# A minibinder against a Variovorax ketosteroid isomerase-related protein

The target, a ketosteroid isomerase-related protein from Variovorax sp. HW608: MAHTVAEQALIETAKEYLRRVDAGRGDVAELCTDDVEVYFPKFGIAKGKQALFELGSGLFTRVSEISHDQQSLLCVANGDDVVVEGLSRGKTKSGVEWVGGNTPTGRFCNVFHFREGRIDRVHIHLDPDYGGEDRDRFLWGTDRSW

The starting minibinder, 72 residues long: SSEFERLVSRLPPEQQAQIRRIIRLARENKGDPMLHRFYKGFLAALSAQLGRQNGFSEEDVKRLAEAALEEV

In silico complex, binder last:
């Protein structure tokens, strides 16, 4: 499906969000409205740039590296809604690596909504067990593909 | 710095505390490049937002953000 020019601009903003996350840039908040709603697994749902601060602080306290593979992204837009699915990789502070496509953690889906070109809602859906600490809880065996 | 203290004193006490907390976190994490960069970027963005919310001129909004970064 072809996207309108306006939808393509929102897709590019969603990709910039990911690039700023990868760079550890706290000014990712500038892409968002002051009342942005955030969801992240185990963090829950919260509003405001304070929520972005808490989420980012917690994430970068735990991980030393993260990147979202820009070539892996599936982007679907409809009006002011943009869904981005893809693969991330990185390393925890303790040295455990995750590689989307090769480890249980790494595949993600972000659902963005925009208001006047800025993100007023971002819901992040992924397995937050970057260190693999509870990997065995829901296994369908050892020979799974990711 | 005296510039930072002059500008930040124009904010409500709770907002002053928010800025100072992030400055402290950035200082404490200079040895962690990603976390340090995150705190500095957020500090600048938050300082600018709070300045605007409190009626600062565009010049003083920029000055506050720059002065806050210089505290790190």
């Amino acid at each position: 499906m072809a996207h309108t020019v306006a939808e393509q601009a929102l897709i590019e903003t969603a990709k910039e969000y990911l690039r700023r996350v990868d760079a550890g840039r706290g000014d990712v908040a500038e892409l968002c409205t002051d009342d942005v709603e955030v969801y992240f697994p185990k963090f829950g749902i919260a509003k405001g740039k304070q929520a972005l601060f808490e989420l980012g602080s917690g994430l970068f306290t735990r991980v030393s590296e993260i990147s979202h593979d820009q070539q892996s992204l599936l982007c679907v837009a409809n009006g002011d809604d943009v869904v981005v699915e893809g693969l991330s990789r990185g390393k925890t502070k303790s040295g455990v690596e995750w590689v989307g496509g090769n480890t249980p953690t790494g595949r993600f889906c972000n659902v963005f909504h925009f208001r006047e070109g800025r993100i007023d809602r971002v819901h992040i859906h992924l397995d937050p067990d970057y260190g693999g600490e509870d990997r065995d809880r829901f296994l369908w065996g050892t020979d799974r593909s990711w | 710095s005296s510039e930072f203290e002059r500008l930040v004193s124009r904010l409500p006490p709770e907002q002053q505390a928010q800025i100072r907390r992030i400055i402290r976190l950035a200082r404490e994490n200079k040895g962690d490049p990603m976390l340090h960069r995150f705190y500095k970027g957020f500090l600048a963005a938050l300082s600018a937002q709070l300045g605007r919310q409190n009626g600062f001129s565009e010049e003083d909004v920029k000055r506050l953000a720059e002065a806050a970064l210089e505290e790190v």

The site centres on target Phe53 and Phe60, with Gly24, Gly26 and Gly56 leaving backbone accessible nearby. The binder lays its third helix across this surface, supported by Ile22 and Leu25 from its second helix and by a loop that reaches target Lys93. All structures and binding effects here are computational predictions, not measurements.

Each mutant is built from, and compared with, the best design so far, called the incumbent. Mutations are always in the binder and carry forward only when a mutant becomes the incumbent.

## The third helix along the site

With tryptophan in place of Phe38, the modelled interface improves, and this mutant becomes the incumbent. Midway along the interface, the new residue keeps the backbone hydrogen bond to target Gly24 and gives up target Ser57 while reaching Arg25 and Val28. It also hydrogen-bonds to the backbone of target Phe53. A broader ring with an NH donor probably suits this glycine-rich surface.

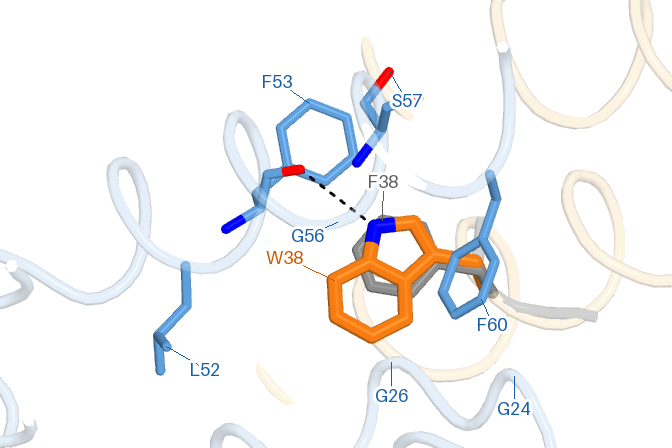
Tryptophan (orange) in place of Phe38 (gray), with target residues including Gly24, Phe53 and Phe60 in blue. These views use one predicted model apiece and draw its polar contacts as dashes; the text counts only contacts that most of the models share.

Isoleucine in place of Leu35, with asparagine in place of Gln49, gives a far poorer predicted binder. In the incumbent, Leu35 rests against target Phe60, while Gln49 touches target Asp34 and hydrogen-bonds to target Lys49. The mutant cannot be placed reliably, so its contacts cannot show which mutation is responsible.

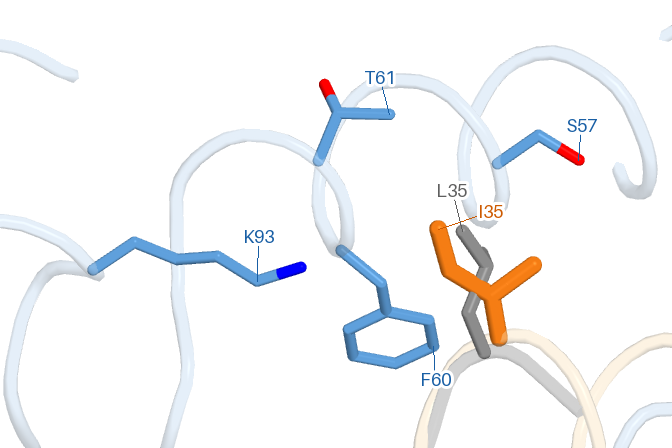
Isoleucine in place of Leu35, with target Ser57, Phe60, Thr61 and Lys93.

Isoleucine in place of Met34 is predicted to be harmless but no help, and the incumbent stays. The branched side chain keeps methionine's contacts with target Gly24 and Phe60 and adds Ser64. Either hydrophobic residue seems to serve here.

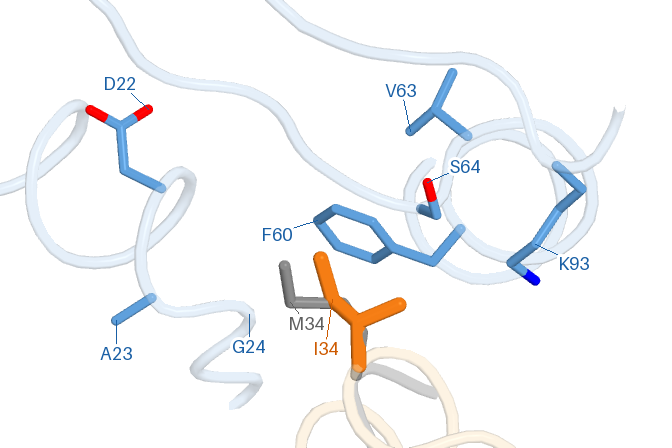
Isoleucine in place of Met34, near target Gly24, Phe60 and Ser64.

Leucine in place of Gln49 underperforms in silico. It still touches target Asp34 but cannot hydrogen-bond to target Lys49, suggesting that this charged edge favors a polar partner.

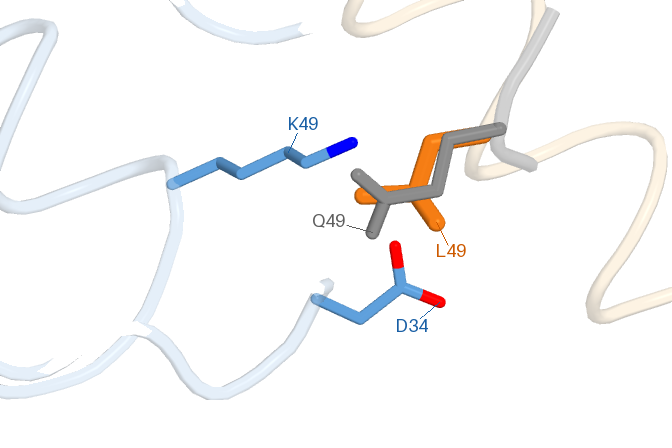
Leucine in place of Gln49, with target Asp34 and Lys49.

Methionine in place of Phe42, together with aspartate in place of the binder's Gln53, leaves the modelled interaction about level and is not kept. Methionine retains target Gly26, Ala29 and Phe53, trading Lys49 for Leu52. Aspartate replaces a hydrogen bond to target Asp34 with a meeting of like charges. Elsewhere, binder Leu46 gains target Phe53 as binder Leu25 loses it, so gains and losses may cancel.

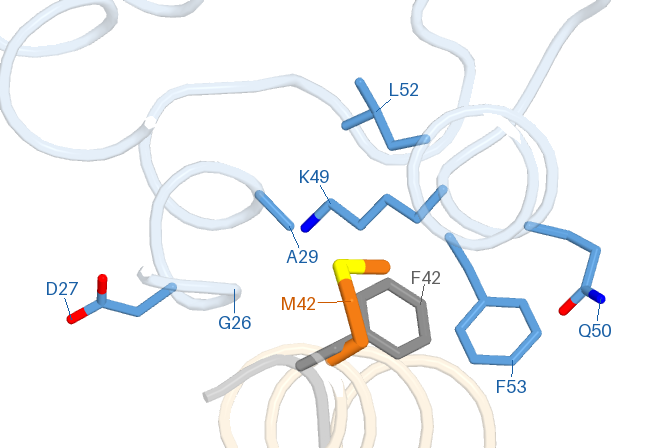
Methionine in place of Phe42, among target Gly26, Ala29, Leu52 and Phe53.

## The second helix

Tyrosine in place of Arg21 makes little difference in silico, so arginine remains. Arginine only grazes target Gln50 and Phe53, and tyrosine finds no consistent partner, as might be expected of a peripheral position.

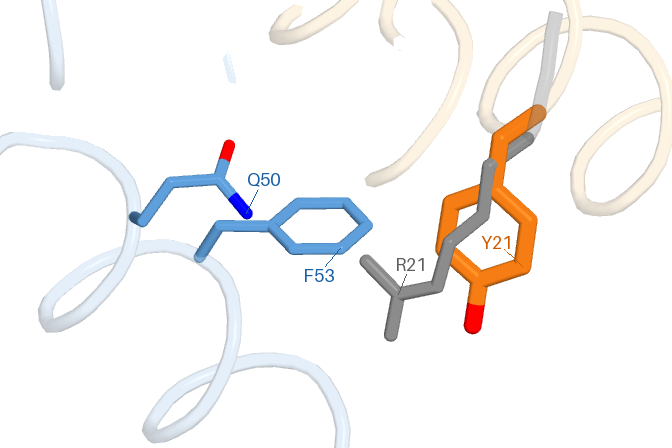
Tyrosine in place of Arg21, with target Gln50 and Phe53.

## The glycine-rich patch and its flanks

With threonine in place of Trp38, the modelled interface deteriorates sharply. No dependable binding arrangement emerges. Threonine is probably too small to span the target surface from Gly24 to Phe53 and Phe60 as tryptophan does.

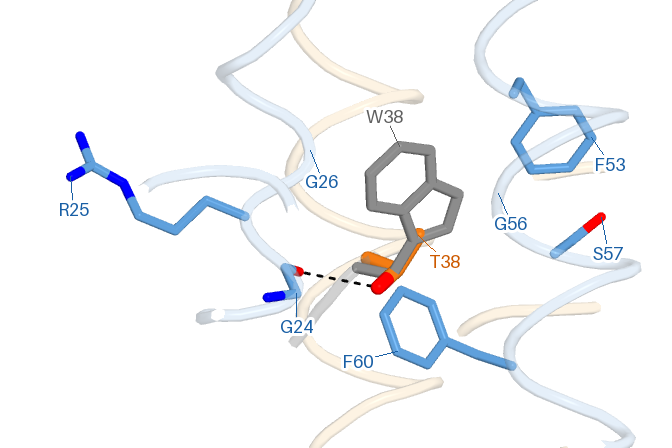
Threonine in place of Trp38, with target Gly24, Gly26, Phe53 and Phe60.

Tyrosine in place of Asp32, combined with histidine in place of Leu35, is predicted to be very harmful. The pair removes the loop's salt bridge to target Lys93 and puts a polar ring where leucine meets target Phe60. Either could matter, and the mutant's placement is too uncertain to separate them.

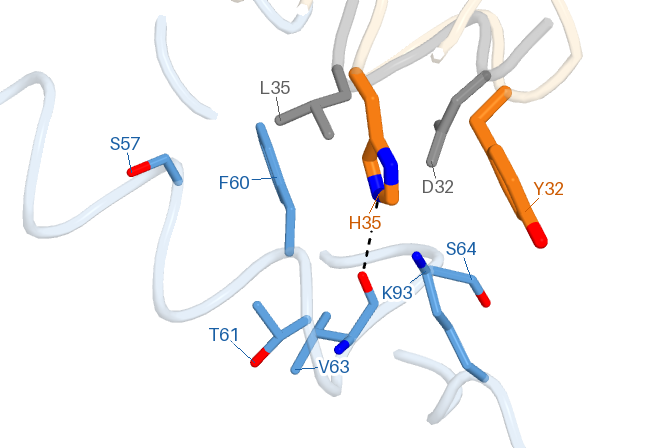
Histidine in place of Leu35 and tyrosine in place of Asp32, near target Phe60 and Lys93.

Isoleucine in place of Leu35, now with aspartate in place of Gln49, makes the modelled interaction weaker. Isoleucine still meets target Phe60, but binder Tyr39 loses its hydrogen bond to target Ser57. Aspartate forms a salt bridge with target Lys49, perhaps offset by repulsion from target Asp34. The loss is smaller than with asparagine, so isoleucine alone is unlikely to explain that earlier collapse.

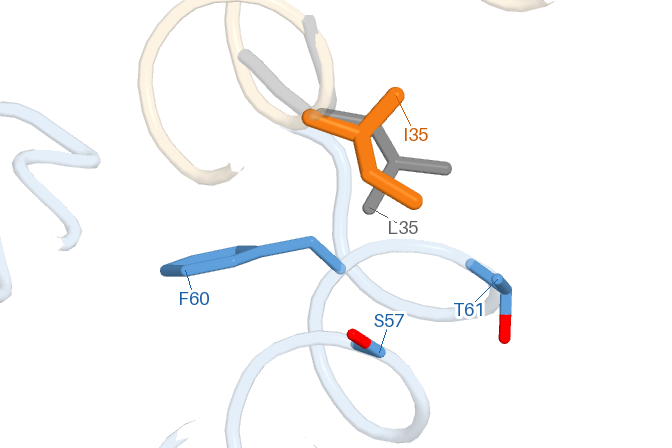
Isoleucine in place of Leu35, beside target Ser57, Phe60 and Thr61.

The mutant with tyrosine in place of Ala45 is a poorer predicted binder. Alanine sits against target Glu30, whereas tyrosine meets target Lys49, and binder Phe42, a helical turn away, loses target Gly26, Ala29 and Lys49. The large ring appears to crowd out its neighbour.

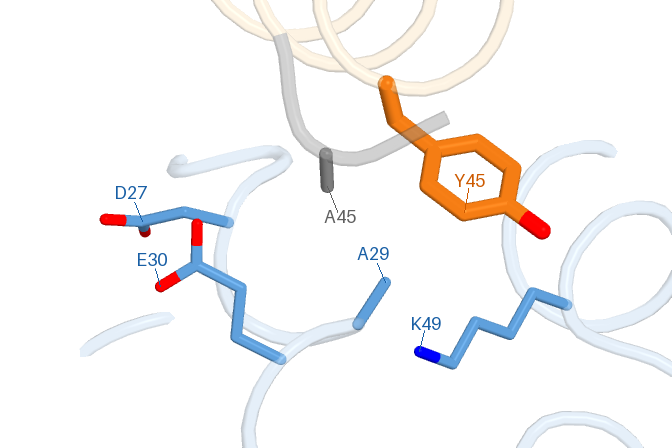
Tyrosine in place of Ala45, with target Asp27, Ala29, Glu30 and Lys49.

Leucine in place of Phe42, plus histidine in place of the binder's Gln53, underperforms badly in silico. Histidine preserves the hydrogen bond to target Asp34, but leucine keeps only target Phe53. That residue in turn loses binder Ile22 and Leu25, as well as its hydrogen bond from binder Trp38. Leucine may lack the reach of phenylalanine or methionine, though its effect is not isolated.

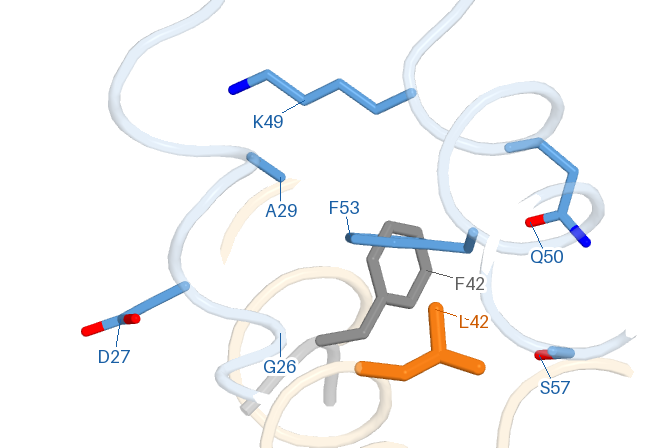
Leucine in place of Phe42, with target Gly26, Ala29, Lys49 and Phe53.

The modelled interaction gets weaker with tyrosine in place of Trp38. Most contacts survive, but target Val28 is lost, and the hydrogen bond to the target backbone moves from Phe53 to Leu52. Tryptophan beats both smaller aromatics while threonine falls far behind, which suggests that ring area matters here.

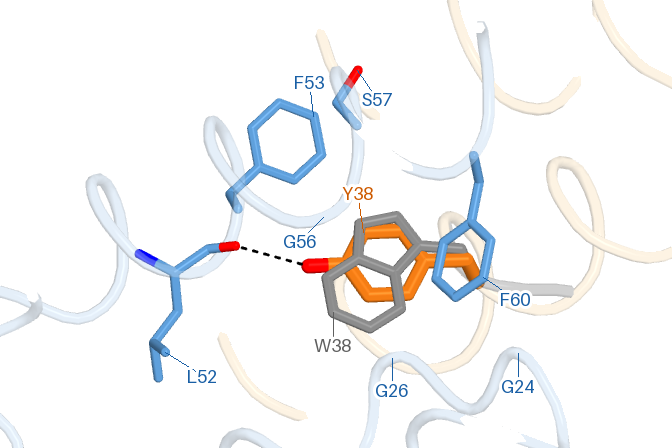
Tyrosine in place of Trp38, with target Gly24, Leu52, Phe53 and Phe60.

Leucine in place of Gly41 outperforms the incumbent in silico and takes its place. Glycine only brushes target Gly26 and Asp27, whereas leucine lies against target Gly26 and Phe53, and the binder shifts on the site. Binder Leu35 gains target Ser57 and Thr61, while binder Ile22 and Leu25 leave target Phe53. Binder Arg37 trades its hydrogen bond to target Ala23 for contact with Gly24. Leucine plausibly fills a gap and may also steady the helix.

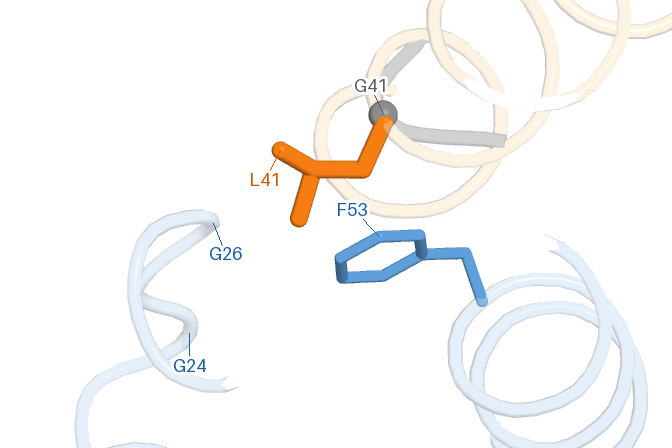
Leucine in place of Gly41, with the old binder laid onto the new pose beside target Gly24, Gly26 and Phe53.

## The surface around target Phe53

With leucine in place of Phe42 and aspartate in place of Leu46, the modelled interface deteriorates. In the shifted incumbent, Phe42 covers target Gln50, Phe53 and Glu54, and Leu46 also meets target Gln50. The new leucine loses that glutamine and aspartate hardly reaches it, so thinner coverage from either mutation could be the cause.

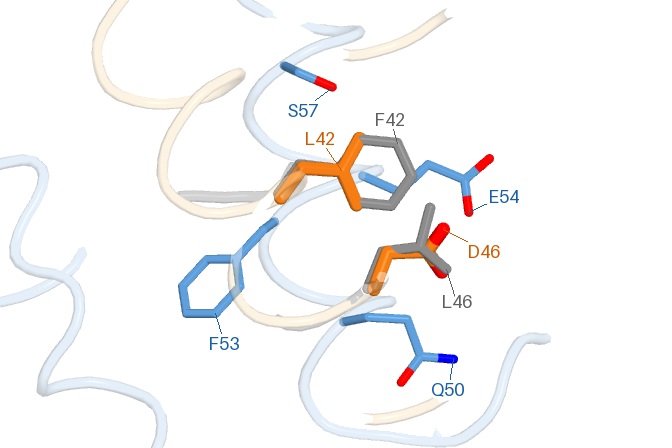
Leucine in place of Phe42 and aspartate in place of Leu46, with target Gln50, Phe53, Glu54 and Ser57.

Tryptophan in place of Phe42, paired with threonine in place of Gln49, is predicted to be helpful, and both enter the incumbent. Tryptophan keeps target Phe53 and Glu54 and exchanges Gln50 for Ser57, which also gains a backbone-mediated hydrogen bond with binder Trp38. Threonine preserves the hydrogen bond that glutamine makes to target Gln50 after the shift. The larger ring is a plausible contributor, but neither mutation is tested alone.

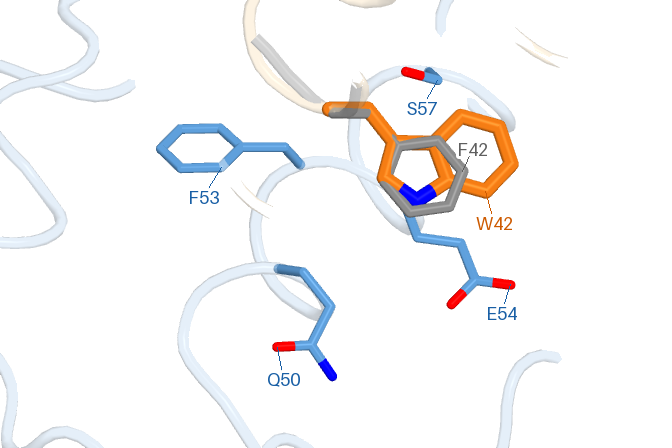
Tryptophan in place of Phe42, with target Gln50, Phe53, Glu54 and Ser57.

Proline in place of Leu41 yields a much poorer predicted binder, with no trustworthy placement on the target. It removes the side chain that meets target Gly26 and Phe53 and, lacking a backbone NH, probably distorts the helix carrying the interface.

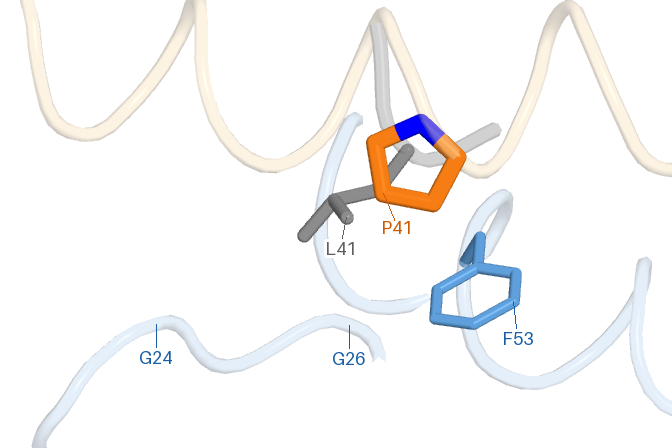
Proline in place of Leu41, with target Gly24, Gly26 and Phe53.

## The whole interface

The best design carries tryptophan in place of both Phe38 and Phe42, leucine in place of Gly41 and threonine in place of Gln49. It is a far better predicted binder than the starting design, and its interface is modelled with confidence.

Its sequence: SSEFERLVSRLPPEQQAQIRRIIRLARENKGDPMLHRWYKLWLAALSATLGRQNGFSEEDVKRLAEAALEEV

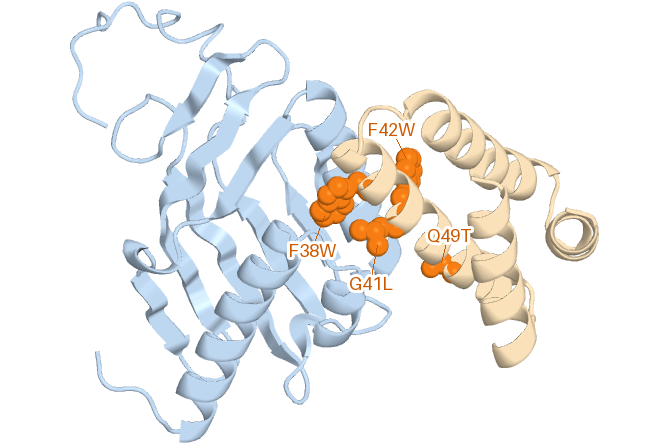
The final complex, with the target pale blue, the binder pale orange and side chains that differ from the start as orange spheres.

For this target, the predictions favor an unbroken helix presenting a broad hydrophobic face to target Phe53, Phe60 and the nearby glycines. On the binder, that means tryptophan at 38, leucine at 41 and probably a large aromatic at 42. Leu35 and either methionine or isoleucine at 34 cover target Phe60. Polar binder residues line the edges: Asp32 pairs with target Lys93, Arg37 bonds to the backbone of target Gly24, and Thr49 bonds to target Gln50.

The predictions disfavor smaller residues at binder position 38, proline at 41 and, at least before the binder shifts, tyrosine at 45 or leucine at 49. Replacing Asp32 or Leu35, or introducing leucine at 42, aspartate at 46, or asparagine or aspartate at 49, also warrants caution, although that evidence comes only from paired mutations.